# Side-chain changes in a minibinder against bacterial shikimate kinase

This site on bacterial shikimate kinase mixes hydrophobic patches with acidic and basic side chains. A binder must cover the nonpolar surface while leaving nearby charges either solvated or paired. All structures and binding effects described here were predicted by computation, and none was measured in a laboratory.

Target sequence: MNHDKSPIILIGFMGTGKSTIGKYVADEQNLSFIDIDSYIEEKYKLTIPEIFCKHGEQYFRNLEFTCLQECINTADIIATGGGIIESEEAFNFLKNQKNIIWLDCNIDIIYSRINDDPHRPNANNKTIKQLNDLYCSRNLRYNEIAFKKFDSHLLSISEIYYELLNLIKASDQY

Starting 64-residue minibinder: MRRAARRIRRAARKFLDRIADETPASLDFLLYILDYAERRGYSAATVDRFLDRFARAVRRRRRR

Modelled complex:
Amino acid sequence: MNHDKSPIILIGFMGTGKSTIGKYVADEQNLSFIDIDSYIEEKYKLTIPEIFCKHGEQYFRNLEFTCLQECINTADIIATGGGIIESEEAFNFLKNQKNIIWLDCNIDIIYSRINDDPHRPNANNKTIKQLNDLYCSRNLRYNEIAFKKFDSHLLSISEIYYELLNLIKASDQY
Amino acid sequence: MRRAARRIRRAARKFLDRIADETPASLDFLLYILDYAERRGYSAATVDRFLDRFARAVRRRRRR
């Protein structure tokens, strides 16, 4: 058991590749990896969209916090959902963790998934403004708790891998 | 395919137009559905079904 080591916890807006990068690093280093969203789905035998439809957001946020607590001492690398910091309980719990790594994304990737007309301007679109407001508000919370930030559209996967490897090696020295 | 991606974008836009008083929960649900379409291969039909289920579920909870 690795109870004496602080896990690396990946936070960031949805679409940043947290699970992909986290699993890749863990596999290459023979470390354990947990994606909290996948853990919830396996434990409760429902997809997250099903949980939202059946039980609503508050129920899901409670499961997120409960499952984060269950996983915190059982894995070396943990990927979290983008909205995990919306719960005050989960946010305050994460503030007490040492190795919070924020993977930031280009919000334009999210915009492109919604815009079905490439000639339609994004400015003053109510939907785009609401998504941008959510992105900005969450970034304030990520920034408050993150030990380190990586911008995933400025760094290659290998650059992020190297930085995470260095954090793992530094943690092992204790 | 490009056709599936276009259908998914249309479904997302229609959903957002219909939930004019969007809550953070509605935006989160949409973001999960879009992520699942990309990472887990949800079809456009599956996306449409989930968006419709969510809208109906929100209305039911408000009536209680």

The binder's second helix lay across the site, flanked by its first helix near target Ile114 and its third near target Cys53. Each variant was built on and compared with the reference, meaning the best design up to that point, initially the starting design.

1. L31D sent computed binding sharply down. In the second helix, binder Leu31 had rested against target Phe13 and Met14. Aspartate kept the Met14 contact and formed a salt bridge with target Arg113, but lost Phe13. The ion pair probably did not repay the cost of placing a charge on a nonpolar patch, and leucine was retained.

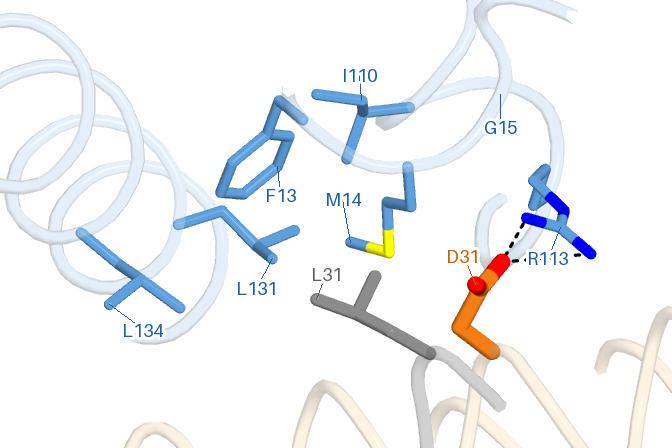
L31D, with the old side chain in gray, the new one in orange and target residues, including Phe13, Met14 and Arg113, in blue. Dashes in these pictures mark polar contacts in a single prediction; the discussion ignores those that don't recur across predictions.

2. Y36N was predicted to destabilize the complex greatly. Binder Tyr36, late in the second helix, had hydrogen-bonded to target Glu41 and lain against Thr47 and Pro49. The shorter asparagine made no lasting contact, which suggested that reach and ring surface mattered here. Binder Tyr32 also switched its hydrogen bond from target Asp37 to Glu41 and left target Phe52 and Phe60.

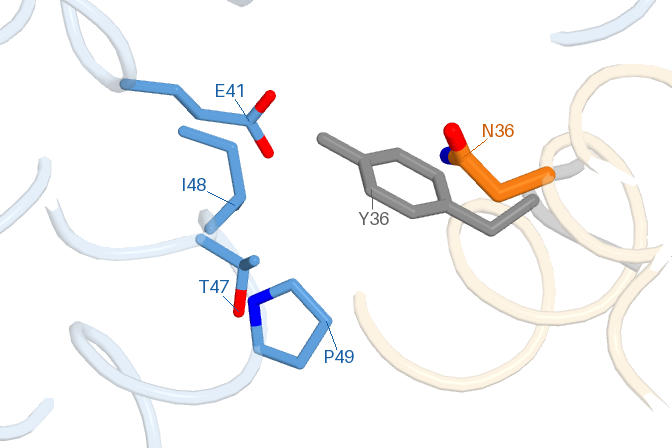
Y36N beside target Glu41, Thr47 and Pro49.

3. With S26E, Y36R and F50L together, computed binding went down. Binder Glu26 gained contact with target Phe52, and binder Arg36 paired with target Glu41 but lacked the tyrosine's packing. In the third helix, binder Leu50 lost the contacts that phenylalanine had made with target Pro49 and Glu50. Reduced coverage around Pro49 was a plausible cause, although the mutations could not be separated.

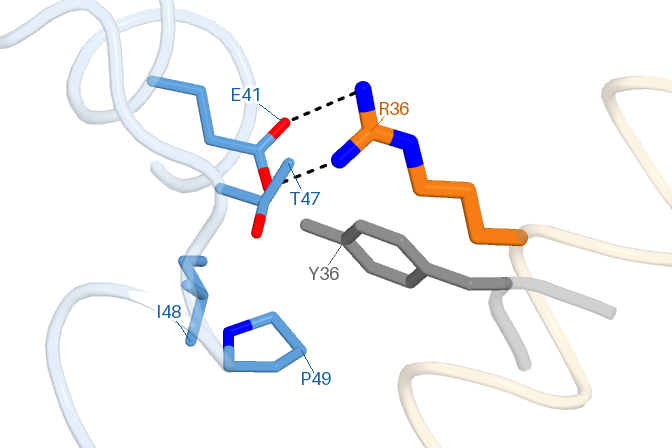
Y36R with target Glu41, Thr47, Ile48 and Pro49.

4. Combining R13K, D28Y and A57W brought computed binding far down. The binder could not be placed reliably, so the new contacts were unknown. In the reference, binder Arg13 had paired with target Asp116, binder Asp28 with target Arg61 and Arg138, and binder Ala57 had only grazed target Cys53. Removing the acid from two arginines may have been costly, as may the added aromatic bulk.

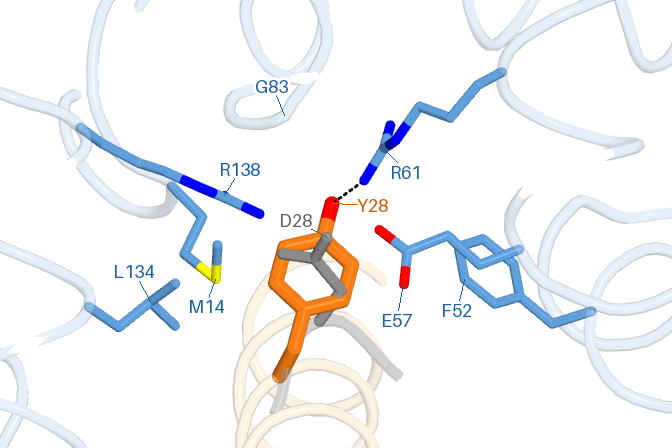
D28Y among target Glu57, Arg61 and Arg138.

5. F29W alone was predicted to destabilize the complex severely. Binder Phe29, in the second helix, had fitted against target Pro49, Phe52 and Cys53, whereas the variant yielded no dependable bound structure. Since tryptophan is also aromatic, the likely difficulty was the size or shape of its double ring.

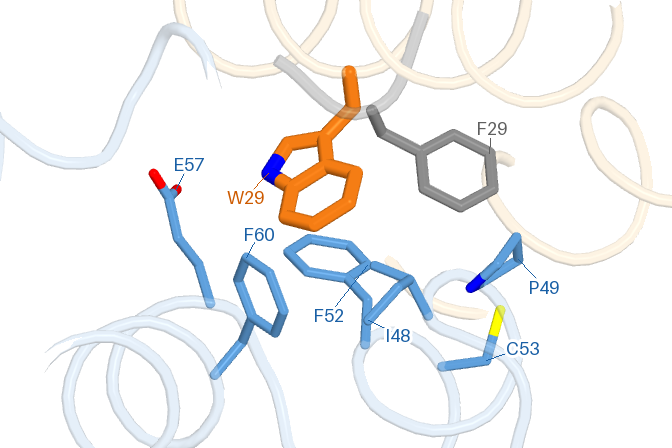
F29W near target Pro49, Phe52 and Cys53.

6. D28E left computed binding essentially unchanged. Binder Glu28 preserved the salt bridges to target Arg61 and Arg138 and added contact with target Phe52. The flexible arginines apparently accepted a carboxylate on either length of side chain. The reference kept aspartate.

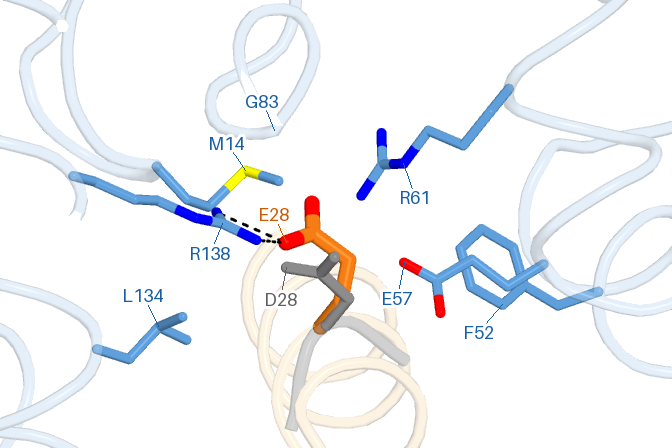
D28E with target Phe52, Arg61 and Arg138.

7. Computed binding went down with Y32L. From the middle of the second helix, binder Tyr32 had touched target Met14, Ile48, Phe52 and Phe60 while hydrogen-bonding to Asp37. Leucine contacted only target Ile48, Pro49 and Phe52. It preserved some hydrophobic packing, but this pocket seemed to prefer a longer aromatic side chain with a polar tip.

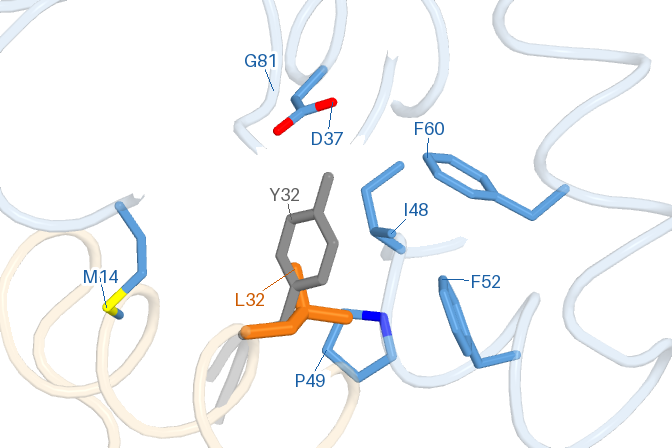
Y32L among target Met14, Asp37, Ile48, Phe52 and Phe60.

8. F29Q, L31S and E38W were jointly predicted to destabilize the complex strongly, and no trustworthy binding arrangement emerged. Binder Phe29 and Leu31 had covered the patches around target Phe52 and Phe13, respectively, while binder Glu38 had scarcely reached target Arg113. Making two hydrophobic contact residues polar was a likely cause, though an effect of the tryptophan could not be excluded.

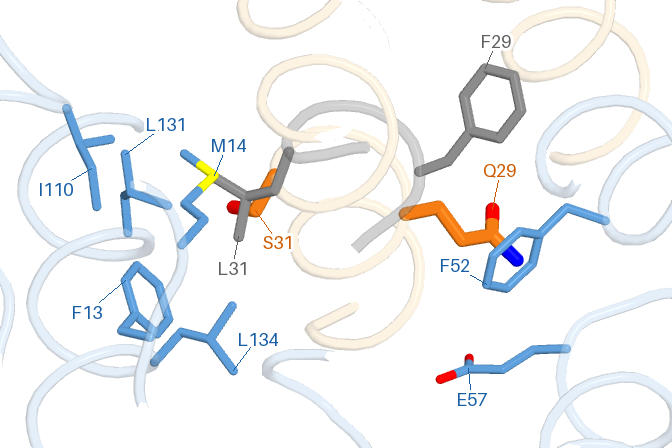
L31S and F29Q with target Phe13, Met14 and Phe52.

9. The variant carrying L16F, L34F and R40K showed a large fall in computed binding. Binder Leu16, in the first helix, had contacted target Ile114 and Thr127. In the second helix, Leu34 had leaned on target Arg113 and Arg40 had paired with target Glu41. The variant's placement was too uncertain to show whether the larger rings crowded the interface or lysine substituted poorly for arginine.

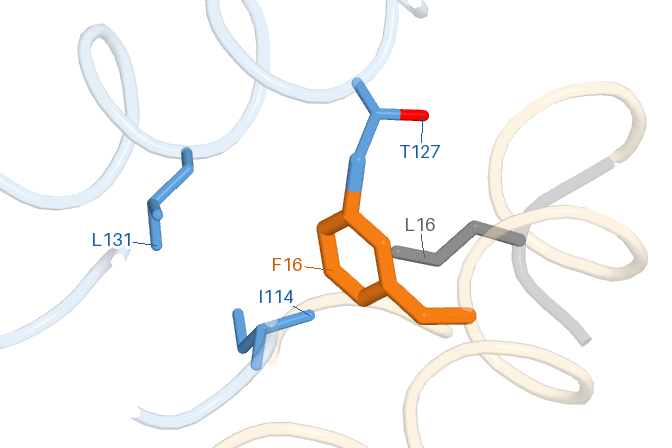
L16F beside target Ile114, Thr127 and Leu131.

10. E22P, L27F and L31D together left computed binding about level, and the reference stood. In the binder's loop, Pro22 touched target Gln130 without the glutamate's hydrogen bond. Binder Phe27 kept the leucine's contacts with target Leu131 and Leu134 and added Thr127 and Gln130. Binder Asp31 again traded target Phe13 for a salt bridge to Arg113. Because L31D alone had been so unfavorable, one or both of its companions probably compensated.

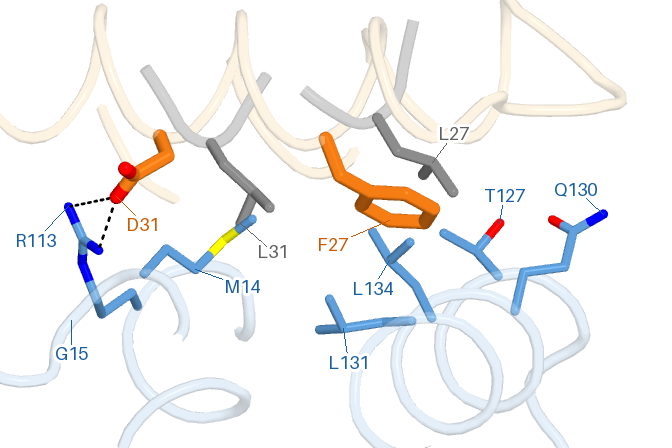
L27F and L31D with target Met14, Arg113, Gln130 and Leu131.

11. D35L made no appreciable difference to computed binding and was not kept. Both aspartate and leucine at this second-helix position lay against target Met14. The hydrophobic replacement found no additional partner, and neighboring binder Leu34 lost its contact with target Arg113.

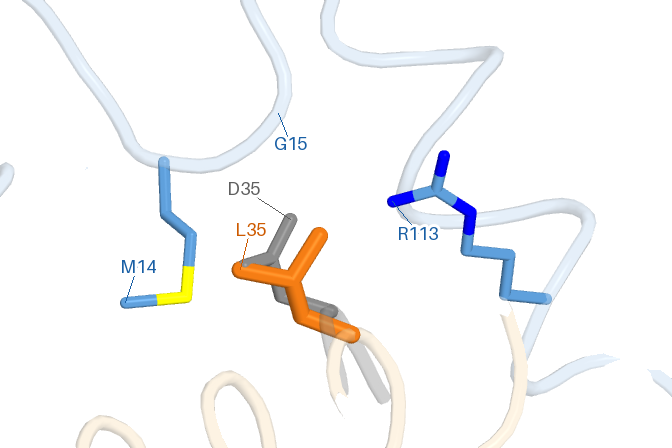
D35L near target Met14, Gly15 and Arg113.

12. L27F by itself was predicted to stabilize the complex, and this variant became the reference. Near the start of the second helix, binder Leu27 had reached target Leu131 and Leu134, while phenylalanine also covered Thr127 and Gln130 on the same target helix. The broader packing apparently outweighed the contacts that binder Arg9 lost with target Ile114 and Asn115, including a backbone hydrogen bond. The result also supported a compensating role for Phe27 in variant 10.

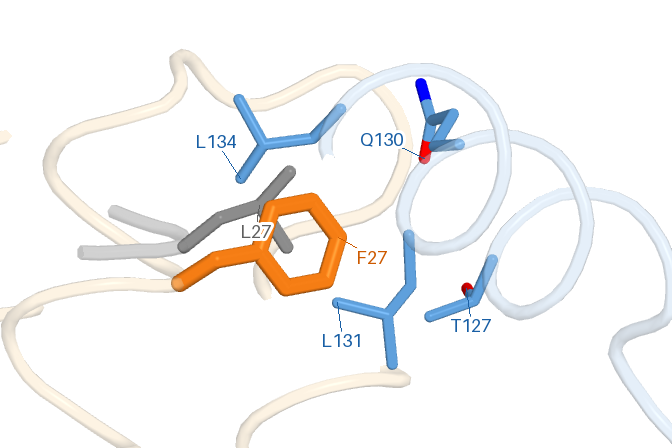
L27F against target Thr127, Gln130, Leu131 and Leu134.

13. Computed binding held steady with F50L, which was not carried forward. Binder Phe50 had contacted target Pro49 and Glu50, whereas leucine only brushed Cys53. This third-helix contact therefore seemed dispensable, pointing toward S26E or Y36R as the source of the loss in variant 3, although the reference had since changed.

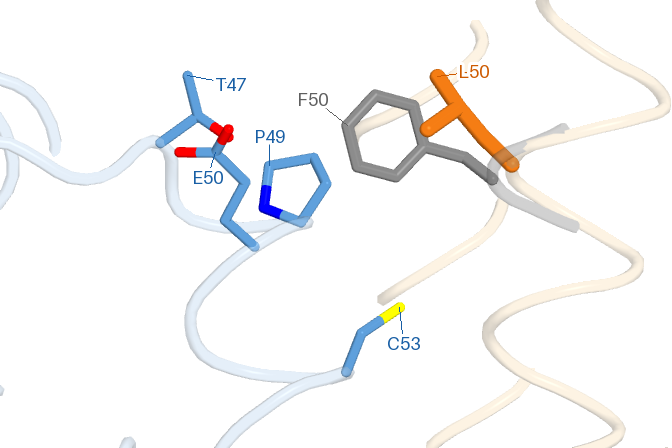
F50L with target Pro49, Glu50 and Cys53.

14. A20G, T46R and R61L in combination were predicted to destabilize the complex. Binder loop position 20 stayed at the fringe of target Gln130, and third-helix position 46 had no persistent contact before or after. Binder Arg61 had only skimmed target Phe52, His55 and Gly56, and leucine lost even that. These small contact changes did not explain the result.

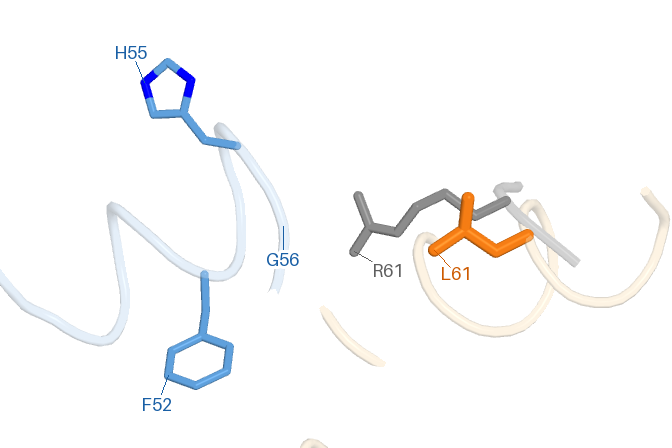
Binder R61L near target Phe52, His55 and Gly56.

15. With D28E, R40N and R61N, computed binding went down steeply. Binder Glu28 maintained the salt bridges to target Arg61 and Arg138, though it approached the like charge of target Glu57. Binder Asn40 lost the arginine's salt bridge to target Glu41, and binder Asn61 gave up marginal contacts. Since D28E had been neutral in the starting design, the loss of one or both binder arginines was the likelier cause.

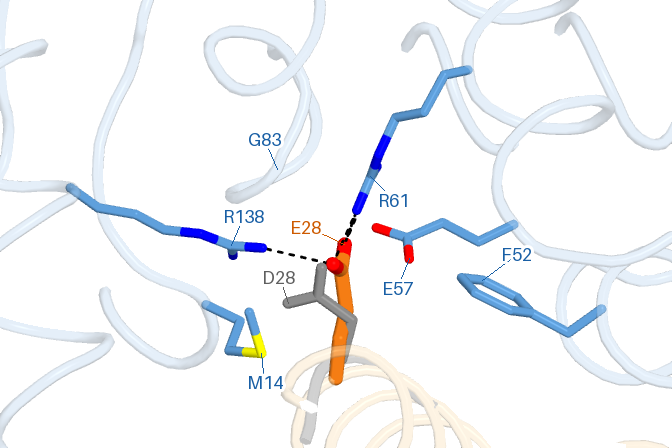
D28E among target Phe52, Glu57, Arg61 and Arg138.

16. With E22P, L30V and F54Y, computed binding went up, and all three joined L27F in the reference. Binder Pro22 settled against target Gln130, which the glutamate had hardly touched in the previous reference. Binder position 30 remained at the edge of target Ile114. In the third helix, Tyr54 kept the phenylalanine's contact with target Phe52 and added Cys53, while binder Arg13 gained contact with target Ile128. Extra packing or a stiffer loop may have helped, but no single mutation could be credited.

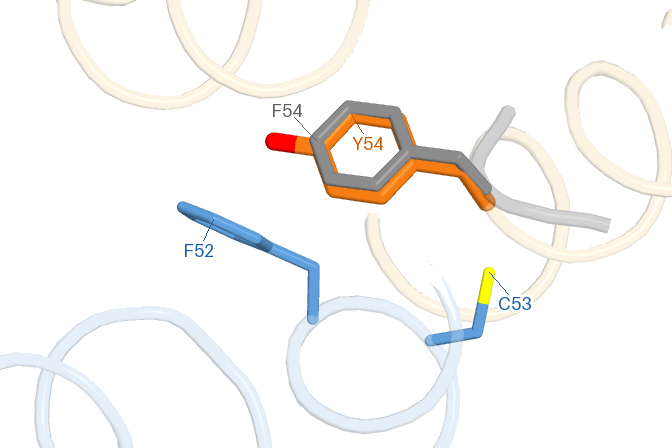
F54Y beside target Phe52 and Cys53.

17. F29M, L31V and R40N were predicted to destabilize the complex by a wide margin and were not kept. Binder Met29 held target Pro49 and Phe52 but lost Cys53. Binder Val31 touched target Met14 in place of the leucine's partners in this reference, Phe13 and Arg113. Binder Asn40 again lacked the salt bridge to target Glu41. A new ion pair between binder Asp35 and target Arg113 apparently could not offset these combined losses.

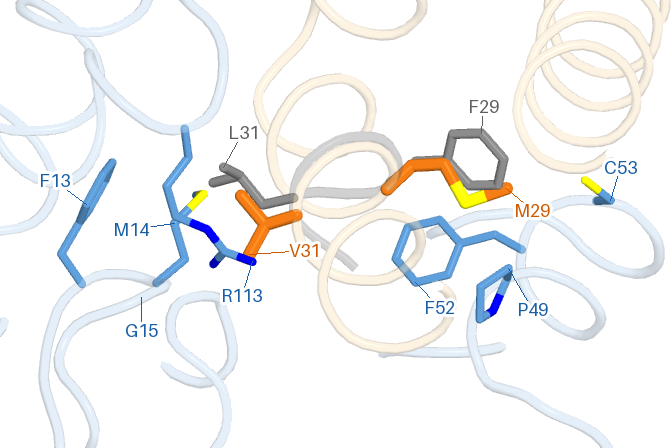
F29M and L31V with target Phe13, Met14, Pro49, Phe52 and Cys53.

The best design was variant 16, which carried E22P, L27F, L30V and F54Y. Its computed binding was far above that of the starting design, and its interface was predicted with confidence.

Final sequence: MRRAARRIRRAARKFLDRIADPTPASFDFVLYILDYAERRGYSAATVDRFLDRYARAVRRRRRR

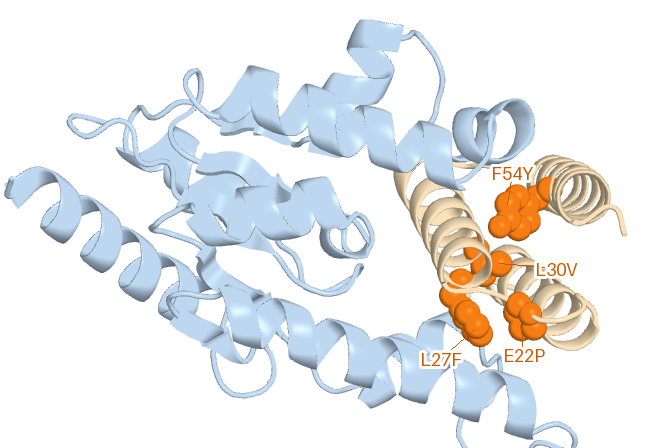
The whole final complex, with the target in pale blue, the binder in pale orange and the side chains that differ from the start as orange spheres.

Overall, the predictions favored an interface carried by the binder's second helix, with closely fitted aromatic side chains. They preferred phenylalanine at binder position 27, spanning target Thr127 to Leu134, and at 29, against target Pro49, Phe52 and Cys53. Tyrosines at binder positions 32 and 36 combined packing with hydrogen bonds to target Asp37 and Glu41, and leucine at 31 suited the patch at target Phe13.

Around this core, the favored designs had an acid of either length at binder position 28, facing target Arg61 and Arg138, and arginine at 40, facing target Glu41, although both were removed only in combined variants. Binder Pro22, Val30 and Tyr54 were favored as a group, while positions 35 and 50 tolerated leucine. The predictions argued against tryptophan at binder position 29, smaller nonaromatic residues at 32 or 36, and exchanging hydrophobic packing at 31 for a salt bridge.